Biochemist: The target is phosphoribosylformylglycinamidine synthase subunit PurS from Alphaproteobacteria, and the binder is a nanobody. Each chain is numbered sequentially from its first residue.
Target sequence: MTIDVIIDIFPKKEVLNPETEAVKKTLSNLGYKNIDELVLSKQIKLSFKNLNEEDCIYQSKLMCDQILVNTNIQDYEISLLKKD
Starting nanobody sequence: QVQLVESGGGLVQAGGSLKVSCAASGRKLIIILMAWFRQAPGKEREFVSGIELKDDTIYADSVKGRFTISRDNTKNTVSLQMDSLKPEDTAVYYCAASQKLSKHFQREESYYYWGQGTQVTVSS

Here is the predicted structure of the unmutated complex.
Amino acid sequence: MTIDVIIDIFPKKEVLNPETEAVKKTLSNLGYKNIDELVLSKQIKLSFKNLNEEDCIYQSKLMCDQILVNTNIQDYEISLLKKD
Amino acid sequence: QVQLVESGGGLVQAGGSLKVSCAASGRKLIIILMAWFRQAPGKEREFVSGIELKDDTIYADSVKGRFTISRDNTKNTVSLQMDSLKPEDTAVYYCAASQKLSKHFQREESYYYWGQGTQVTVSS
Repeated sequence: MTIDVIIDIFPKKEVLNPETEAVKKTLSNLGYKNIDELVLSKQIKLSFKNLNEEDCIYQSKLMCDQILVNTNIQDYEISLLKKD
Repeated sequence: QVQLVESGGGLVQAGGSLKVSCAASGRKLIIILMAWFRQAPGKEREFVSGIELKDDTIYADSVKGRFTISRDNTKNTVSLQMDSLKPEDTAVYYCAASQKLSKHFQREESYYYWGQGTQVTVSS
């Protein structure tokens, strides 16, 4: 039995993200003027064996805090992928 | 689908206490974040307190020391014990929940399920 966890990693709202600003500027220059918000994010999917749902979530949190996320400039959300 | 039902609101005199509760009804799904928000007449809805699955808590500065949030993970119930109530605590109190772990307890965007609210009125 495996449990899948989705980790969404995205820039902190209060921190200027140069890549996002460059993409927004380029899209504006290309004529795309109706974009309200642009967020560049990364998604990591982890598959766990022999762990319960709570432990999968909190192990994923430890991994985020230790290595997967630069918490000075990024935030993350962790969720279970629903499976039967 | 998660449904949230608040209870326990009412009228209380200043300096008094009241406990509001919220039960998540439905399935065996894990609810990771639970929180209380409130909205007074003519004001924007504001964060009151939040609690995550392993009982990490956060409080708005205006209620810290007076309010205590707790949860029962077996019943997916969150409660807010409100002591030393003041007239400015008068508001509709909303229960909110998320099945995602996030560090942003104070943001409404972190919560995907919302109750209909329960009125708390503190008379002077």

Structural biologist: The structures and effects we discuss are all computed by a structural model; they are likely, but no experiment has verified them.

Biochemist: Take the CDR2 loop first, with Leu53 to Gly and Lys54 to Leu together. In the parent sequence, both side chains pack against Glu54 and Tyr58 on a target helix. What happens?

Structural biologist: This double mutant is predicted to weaken binding. The model doesn't settle on a reliable placement, so there are no new contacts to read. Glycine has no side chain to cover the helix, and leucine gives up a positive charge beside Glu54; either could contribute.

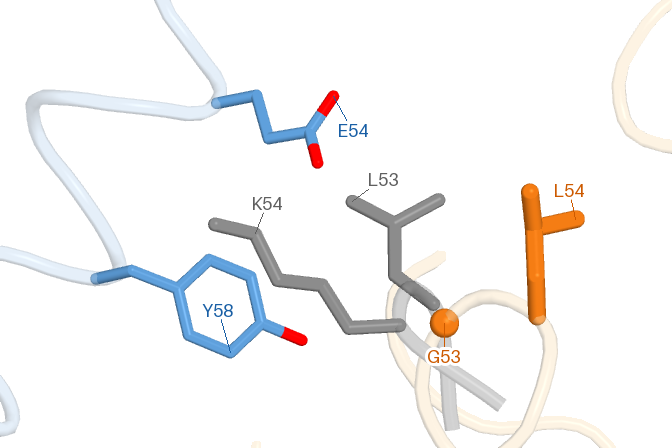
Leu53 to Gly and Lys54 to Leu in the binder, with the old side chains in gray, the new ones in orange and the target's Glu54 and Tyr58 in blue. These views use one predicted model apiece and draw its polar contacts as dashes; the description keeps to bonds found in a majority of the models.

Biochemist: At the same pair, what about Leu53 to Tyr with Lys54 to Pro? That puts an aromatic ring where leucine met Glu54 and Tyr58, and a rigid residue in place of the lysine.

Structural biologist: It is predicted to weaken binding severely. Again the pose is too uncertain to show what the new residues touch. Perhaps tyrosine is too bulky here, but proline also removes the lysine's charge, and the two effects can't be separated.

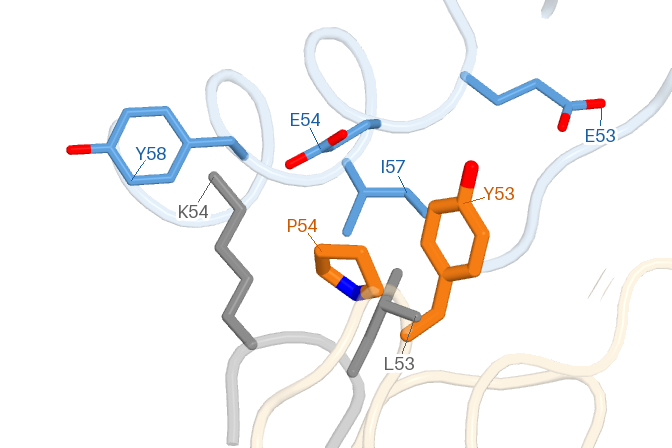
Leu53 to Tyr and Lys54 to Pro in the binder, beside the target's Glu53, Glu54, Ile57 and Tyr58.

Biochemist: Now CDR3. Lys100 packs on Glu77 and Ser79 of a target strand and forms a salt bridge with Glu77. His104 packs on Asp75 and hydrogen-bonds to it. Suppose we combine Lys100 to Ser with His104 to Tyr.

Structural biologist: The complex is predicted to be strongly destabilized, and the model offers no dependable new contacts. Serine is uncharged, so it can't replace the salt bridge with Glu77. That is a plausible part of the loss, though the histidine replacement may share the blame.

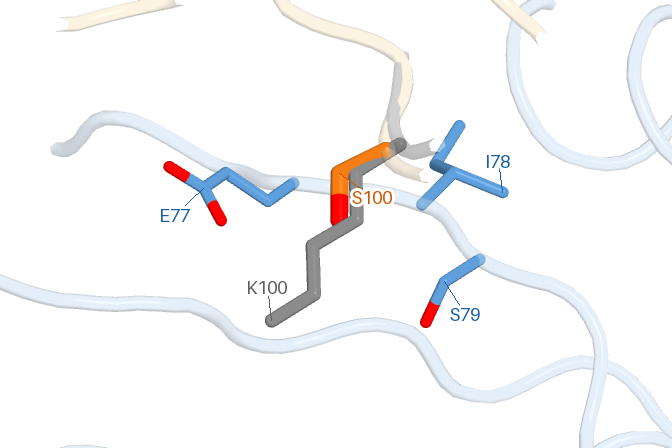
Lys100 to Ser in the binder, beside the target's Glu77, Ile78 and Ser79.

Biochemist: Next, Glu52 to Tyr in CDR2 and Leu101 to Val in CDR3. Glu52 packs on the target's Tyr58 and hydrogen-bonds to it. Leu101 packs on Ile57, Lys61 and Ile78, and pairs backbone to backbone with Ile78.

Structural biologist: That mutant is predicted to weaken binding. Its interface isn't modelled confidently either. Valine is smaller than leucine and may fill the greasy contact less well, while tyrosine discards the acid's negative charge. Nothing here tells us which matters more.

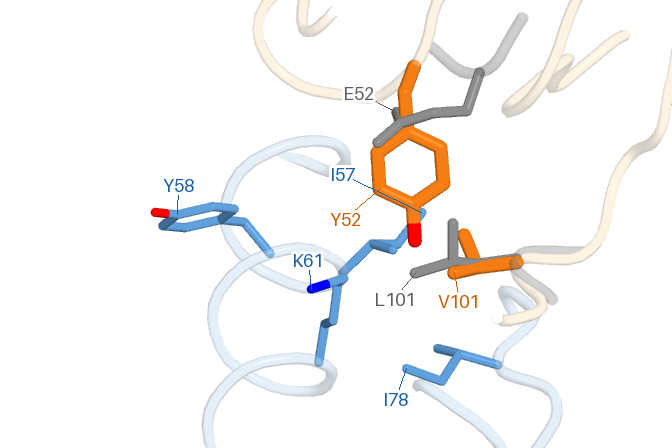
Glu52 to Tyr and Leu101 to Val in the binder, beside the target's Ile57, Tyr58, Lys61 and Ile78.

Biochemist: Would a gentler change at Glu52 behave differently? Consider Glu52 to Gln, which stays polar, alongside Leu53 to Phe. The old contacts are Tyr58 for Glu52, and Glu54 and Tyr58 for Leu53.

Structural biologist: Binding is still predicted to weaken. Phe53 packs on Glu54 and Ile57, but Gln52 holds no lasting contact with the target, and neighbouring Lys54 loses its packing on Glu54 and Tyr58. The larger phenylalanine may disturb that neighbour, so its own contact with Ile57 doesn't pay off.

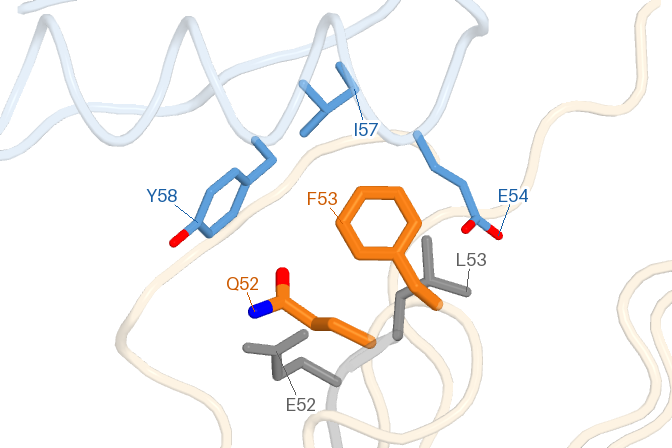
Glu52 to Gln and Leu53 to Phe in the binder, beside the target's Glu54, Ile57 and Tyr58.

Biochemist: And Glu52 to Ser with Arg107 to Ser? Glu52 has its contacts with Tyr58, whereas Arg107, in CDR3, only grazes Lys13, Glu14 and Asp75.

Structural biologist: This mutant, too, is predicted to destabilize the complex, with no trustworthy view of the new serines. Both are short and uncharged. Losing the glutamate's reach and charge is one likely cause, but the arginine sits near acidic target residues and can't be excluded.

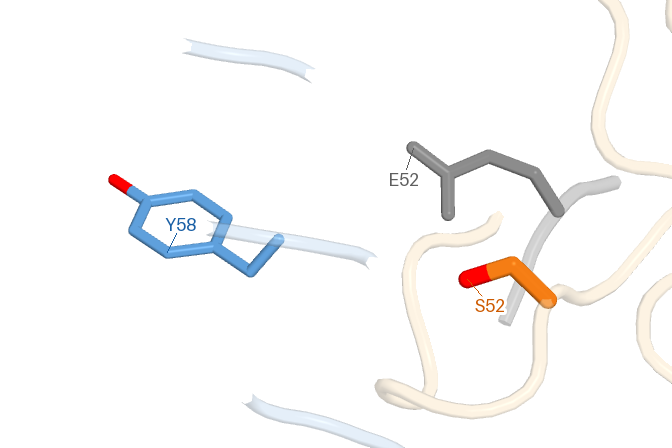
Glu52 to Ser in the binder, beside the target's Tyr58.

Biochemist: Let's look at residues that do less. Leu29 in CDR1 has no stable target contact, and Tyr112 in CDR3 only brushes Glu77. The replacements are Leu29 to Gly and Tyr112 to Arg.

Structural biologist: Binding is predicted to stay about the same. Neither new residue makes a steady contact. Elsewhere, Glu52 and Asp56 gain salt bridges with the target's Lys61, while Ile30 loses its packing on Glu53. The simplest reading is that the original side chains contributed little.

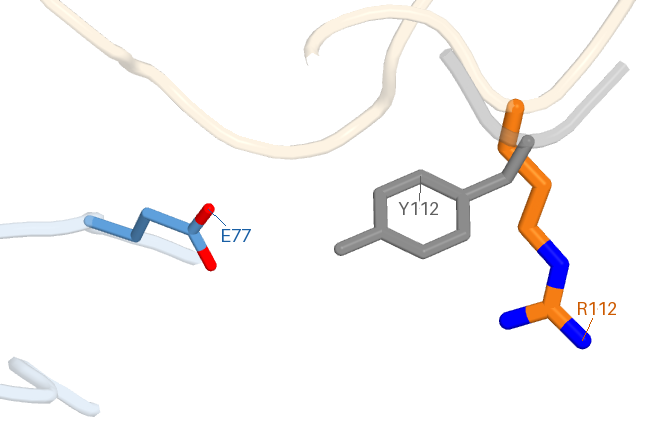
Tyr112 to Arg in the binder, beside the target's Glu77.

Biochemist: So the parent sequence is still the starting one. Now combine Ile32 to Leu in CDR1, where isoleucine packs on Ile57, with Lys103 to Ser in CDR3. Lys103 packs on Tyr76 and forms a salt bridge with Asp65.

Structural biologist: This double mutant is predicted to strengthen binding. Leu32 keeps the packing on Ile57. Ser103 still packs on Tyr76, and now hydrogen-bonds to Asp75 and to the backbone of Tyr76, with backbone-to-backbone pairing there as well. Leu53 also reaches Ile57, although Glu52 loses its contacts with Tyr58. A small polar residue seems to suit this strand edge better than a long charged one. Both replacements are carried forward, so the parent sequence now has Leu32 and Ser103.

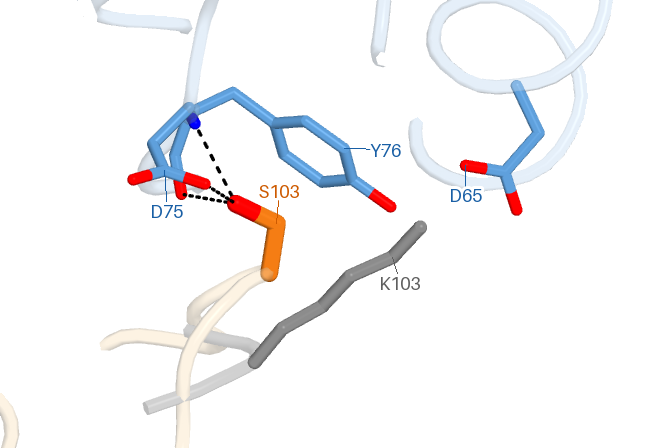
Lys103 to Ser in the binder, beside the target's Asp65, Asp75 and Tyr76.

Biochemist: On that background, here is a fourfold mutant: Ile30 to Pro, Leu53 to Ile, Ser103 to Pro and Tyr112 to Ala. Ile30 packs on Leu80, Leu53 on Glu54 and Ile57, and Tyr112 still only brushes Glu77. Ser103 has the hydrogen bonds you just described.

Structural biologist: It is predicted to weaken binding. Pro30 and Ile53 keep their predecessors' packing, and Ala112 touches nothing steadily. Pro103 still packs on Tyr76 but loses every hydrogen bond. Glu52 gains a salt bridge with Lys61, yet Lys54 and Arg107 lose theirs with Glu54 and Glu14. The proline at 103 is a reasonable suspect, as it has no polar side chain.

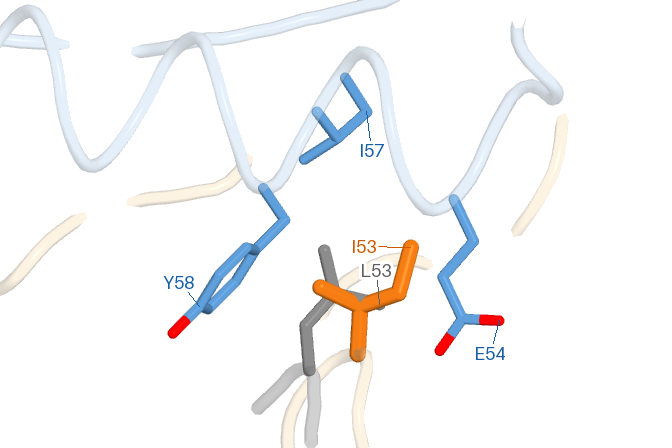
Leu53 to Ile in the binder, beside the target's Glu54, Ile57 and Tyr58.

Biochemist: Keep Ile30 to Pro and Ser103 to Pro, but pair them with Leu32 to Ile and Leu33 to Ile. Leu32 packs on Ile57; Leu33 has no steady target contact.

Structural biologist: The complex is again predicted to be destabilized. Pro30 packs on Glu53 as well as Leu80, and Ile32 stays on Ile57. Pro103 once more keeps Tyr76 without the hydrogen bonds, and Leu53 loses Ile57. That fits the suspicion about proline at 103, though the isoleucines could also contribute.

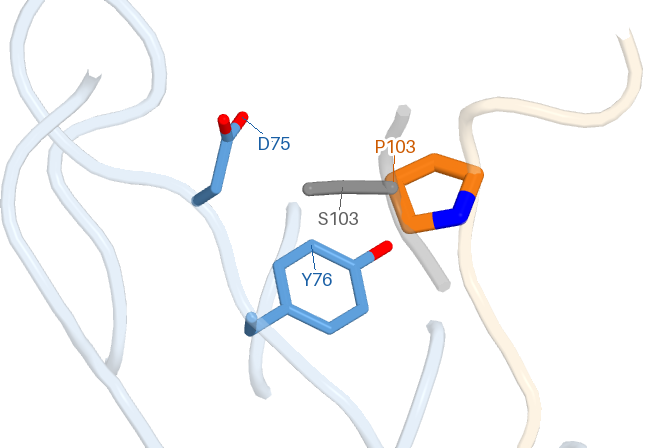
Ser103 to Pro in the binder, beside the target's Asp75 and Tyr76.

Biochemist: Now two charged positions: Lys28 to Gly in CDR1 and Asp56 to Glu in CDR2. Lys28 forms a salt bridge with Asp84, near the target's C-terminus, and Asp56 has no steady contact.

Structural biologist: Little change in binding is predicted. Gly28 merely grazes Lys82, while Glu56 forms a salt bridge with Lys61. Lys54 loses its bridge to Glu54, but the nanobody's Lys75 picks one up, and His104 packs on Phe10. Gained and lost charge pairs may roughly cancel.

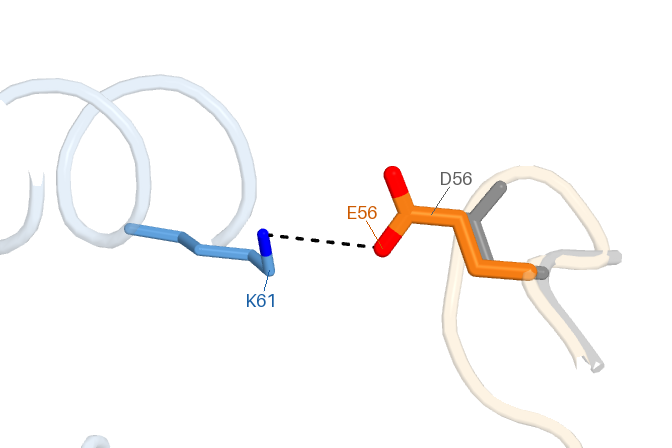
Asp56 to Glu in the binder, beside the target's Lys61.

Biochemist: What if Asp56 to Glu comes with Ile30 to Pro instead? Asp56 starts without a steady contact, and Ile30 packs on Leu80.

Structural biologist: This mutant is also predicted to bind about as well as its parent. Pro30 holds on to Leu80, Glu56 again bridges to Lys61, and Leu29 now packs on Lys82. Proline is nonpolar like isoleucine, which may be why Leu80 accepts it.

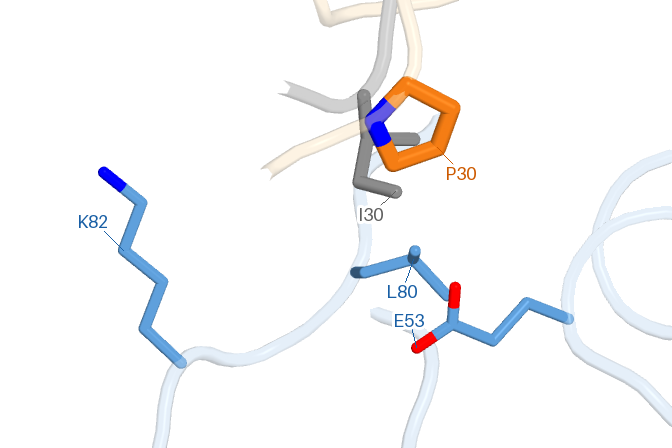
Ile30 to Pro in the binder, beside the target's Glu53, Leu80 and Lys82.

Biochemist: A broader mutant: Leu32 to Pro, Glu52 to Tyr, Leu53 to Gly and Ser102 to Tyr. Leu32 packs on Ile57, Glu52 on Lys61, and Leu53 on Glu54 and Ile57. Ser102, in CDR3, only skims Tyr76 and Glu77.

Structural biologist: Binding is predicted to weaken drastically. Pro32 still packs on Ile57, Tyr52 on Lys61, and Tyr102 now on Glu77. But Gly53 hardly meets Glu54, and Lys54 loses salt bridges with Glu54 and Asp55 and its packing on Tyr58. The missing side chain at 53 probably hurts, though four changes at once prevent a firm assignment.

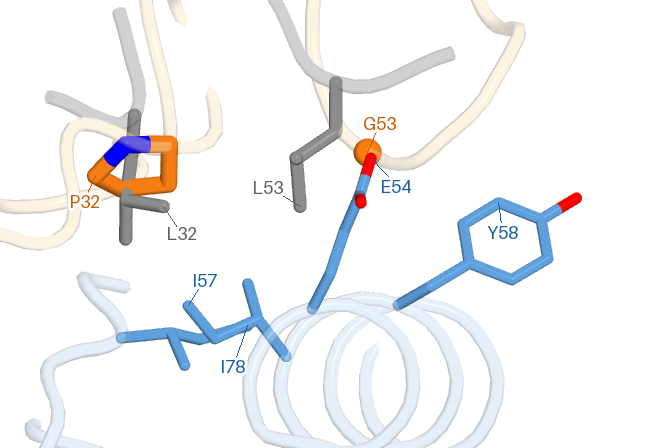
Leu32 to Pro and Leu53 to Gly in the binder, beside the target's Glu54, Ile57, Tyr58 and Ile78.

Biochemist: Return to Ile30 to Pro, Leu53 to Ile and Tyr112 to Ala, this time leaving Ser103 alone and adding Gln99 to Lys. Gln99, in CDR3, lightly touches Ile78 and Ser79. The other contacts are with Leu80 for Ile30, Glu54 and Ile57 for Leu53, and a glancing one with Glu77 for Tyr112.

Structural biologist: Here the model predicts stronger binding. Pro30 and Ile53 preserve the old packing, Lys99 touches no more than glutamine did, and Ala112 makes no steady contact. Glu52 gains a salt bridge with Lys61, but Lys54 loses one with Glu54, and Lys100 loses its packing on Ser79. The contacts don't clearly explain the gain. All four replacements join the parent sequence.

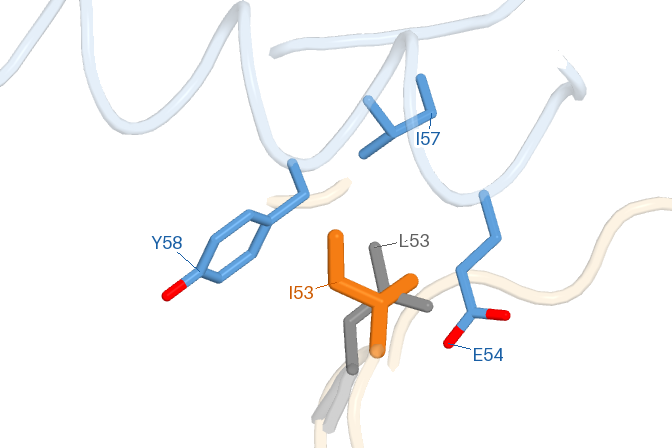
Leu53 to Ile in the binder, beside the target's Glu54, Ile57 and Tyr58.

Biochemist: With those in place, try Lys54 to Thr and Asp56 to Glu. Lys54 packs on Glu54 and Tyr58, has a salt bridge with Asp55, and hydrogen-bonds to Glu54 through its backbone. Asp56 now bridges to Lys61.

Structural biologist: No real change in binding is predicted. Thr54 keeps only the packing on Tyr58, Glu56 maintains the bridge to Lys61, and Leu101 loses Ile57. The lysine's charge therefore seems dispensable in this background, perhaps because Tyr58 still has a partner.

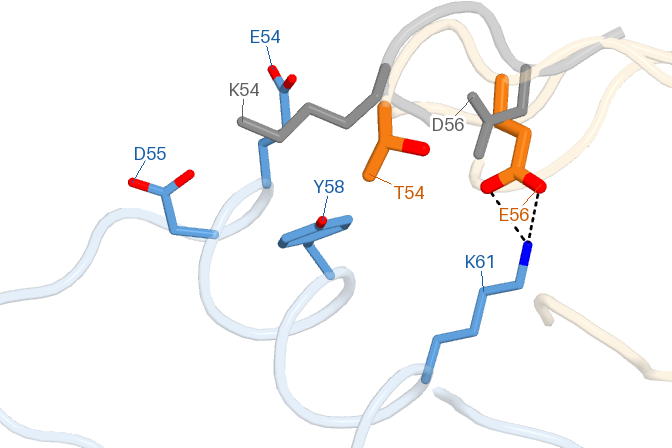
Lys54 to Thr and Asp56 to Glu in the binder, beside the target's Glu54, Asp55, Tyr58 and Lys61.

Biochemist: And the smaller Lys54 to Ser, together with Lys28 to Gly? Lys54 has the contacts just listed, while Lys28 no longer has a steady one.

Structural biologist: That pair is predicted to strengthen binding. Ser54 packs on Tyr58 alone, and Gly28 touches nothing steadily. However, Leu29 now packs on Leu80 and Lys82, and Glu52 packs on Lys61. The new nonpolar contact between Leu29 and Leu80 may help, but which replacement brings it about is unclear. Gly28 and Ser54 both enter the parent sequence.

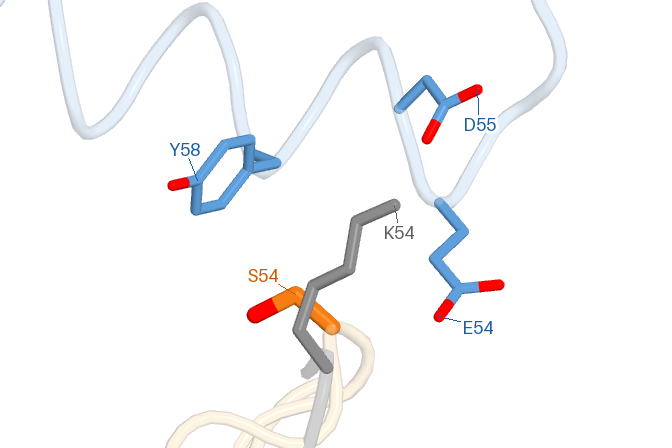
Lys54 to Ser in the binder, beside the target's Glu54, Asp55 and Tyr58.

Biochemist: Next, Leu32 to Ser and Ser103 to Gln. Leu32 packs on Ile57, and Ser103 has its packing on Tyr76 and its hydrogen bonds to Asp75 and Tyr76.

Structural biologist: The complex is predicted to be severely destabilized, and the new contacts can't be modelled with confidence. A polar serine is a poor match for nonpolar Ile57, and glutamine is bulkier than the serine at 103. Either may be responsible.

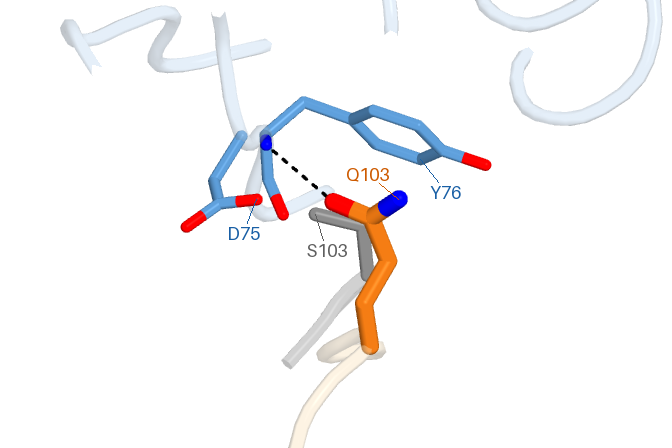
Ser103 to Gln in the binder, beside the target's Asp75 and Tyr76.

Biochemist: What about Asp56 to Glu with Glu108 to Pro? Asp56 bridges to Lys61, and Glu108, in CDR3, has no steady target contact.

Structural biologist: Binding is predicted to hold steady. Glu56 packs on Tyr58 instead of bridging to Lys61, Pro108 remains without a contact, and Ser102 packs on Glu77. The new packing may offset the lost bridge. The parent sequence stays as it was.

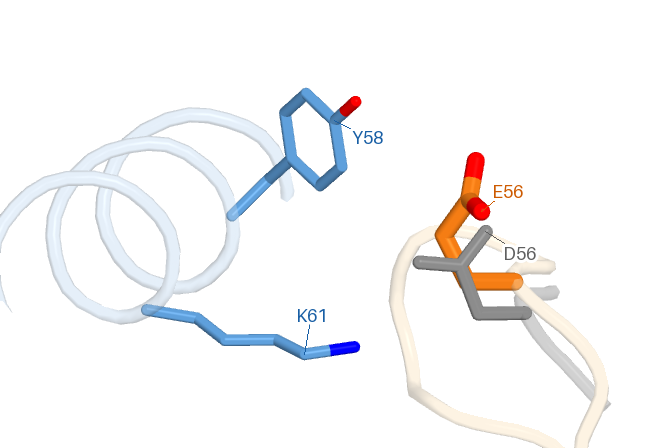
Asp56 to Glu in the binder, beside the target's Tyr58 and Lys61.

Biochemist: Which sequence is the overall best, then?

Structural biologist: It is the parent sequence from the Lys28 to Gly and Lys54 to Ser mutant, which also carries Pro30, Leu32, Ile53, Lys99, Ser103 and Ala112. It is predicted to bind far more strongly than the starting nanobody.
Final nanobody sequence: QVQLVESGGGLVQAGGSLKVSCAASGRGLPILLMAWFRQAPGKEREFVSGIEISDDTIYADSVKGRFTISRDNTKNTVSLQMDSLKPEDTAVYYCAASKKLSSHFQREESYAYWGQGTQVTVSS

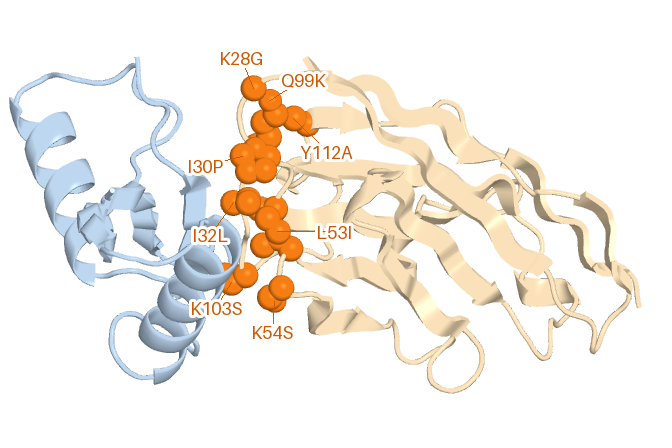
The whole final complex, with the target in pale blue, the nanobody in pale orange, and the side chains that differ from the start as orange spheres.

Biochemist: What does this target want from a binder?

Structural biologist: The predictions favor nonpolar side chains over the target's Ile57: leucine at 32 and 101, and a mid-sized aliphatic residue at 53. Glycine, tyrosine and phenylalanine at 53 all appear in weaker mutants, though never alone. Near Lys61, they favor keeping Glu52, since every mutant that replaces it is weaker, always with other changes present. Position 56 accepts either acid.

Biochemist: And along the strand?

Structural biologist: Lys100 suits Glu77, and serine at 103 suits Asp75 and Tyr76. Proline or glutamine at 103 is best avoided, though other edits accompany each. His104 is also worth keeping, on thinner evidence. At 54, small polar residues are tolerated against Tyr58, while leucine and proline occur only in weaker mutants. Proline at 30 can still cover Leu80. The broad lesson is to match nonpolar with nonpolar and charge with opposite charge, and to keep side chains compact where the strand offers hydrogen bonds.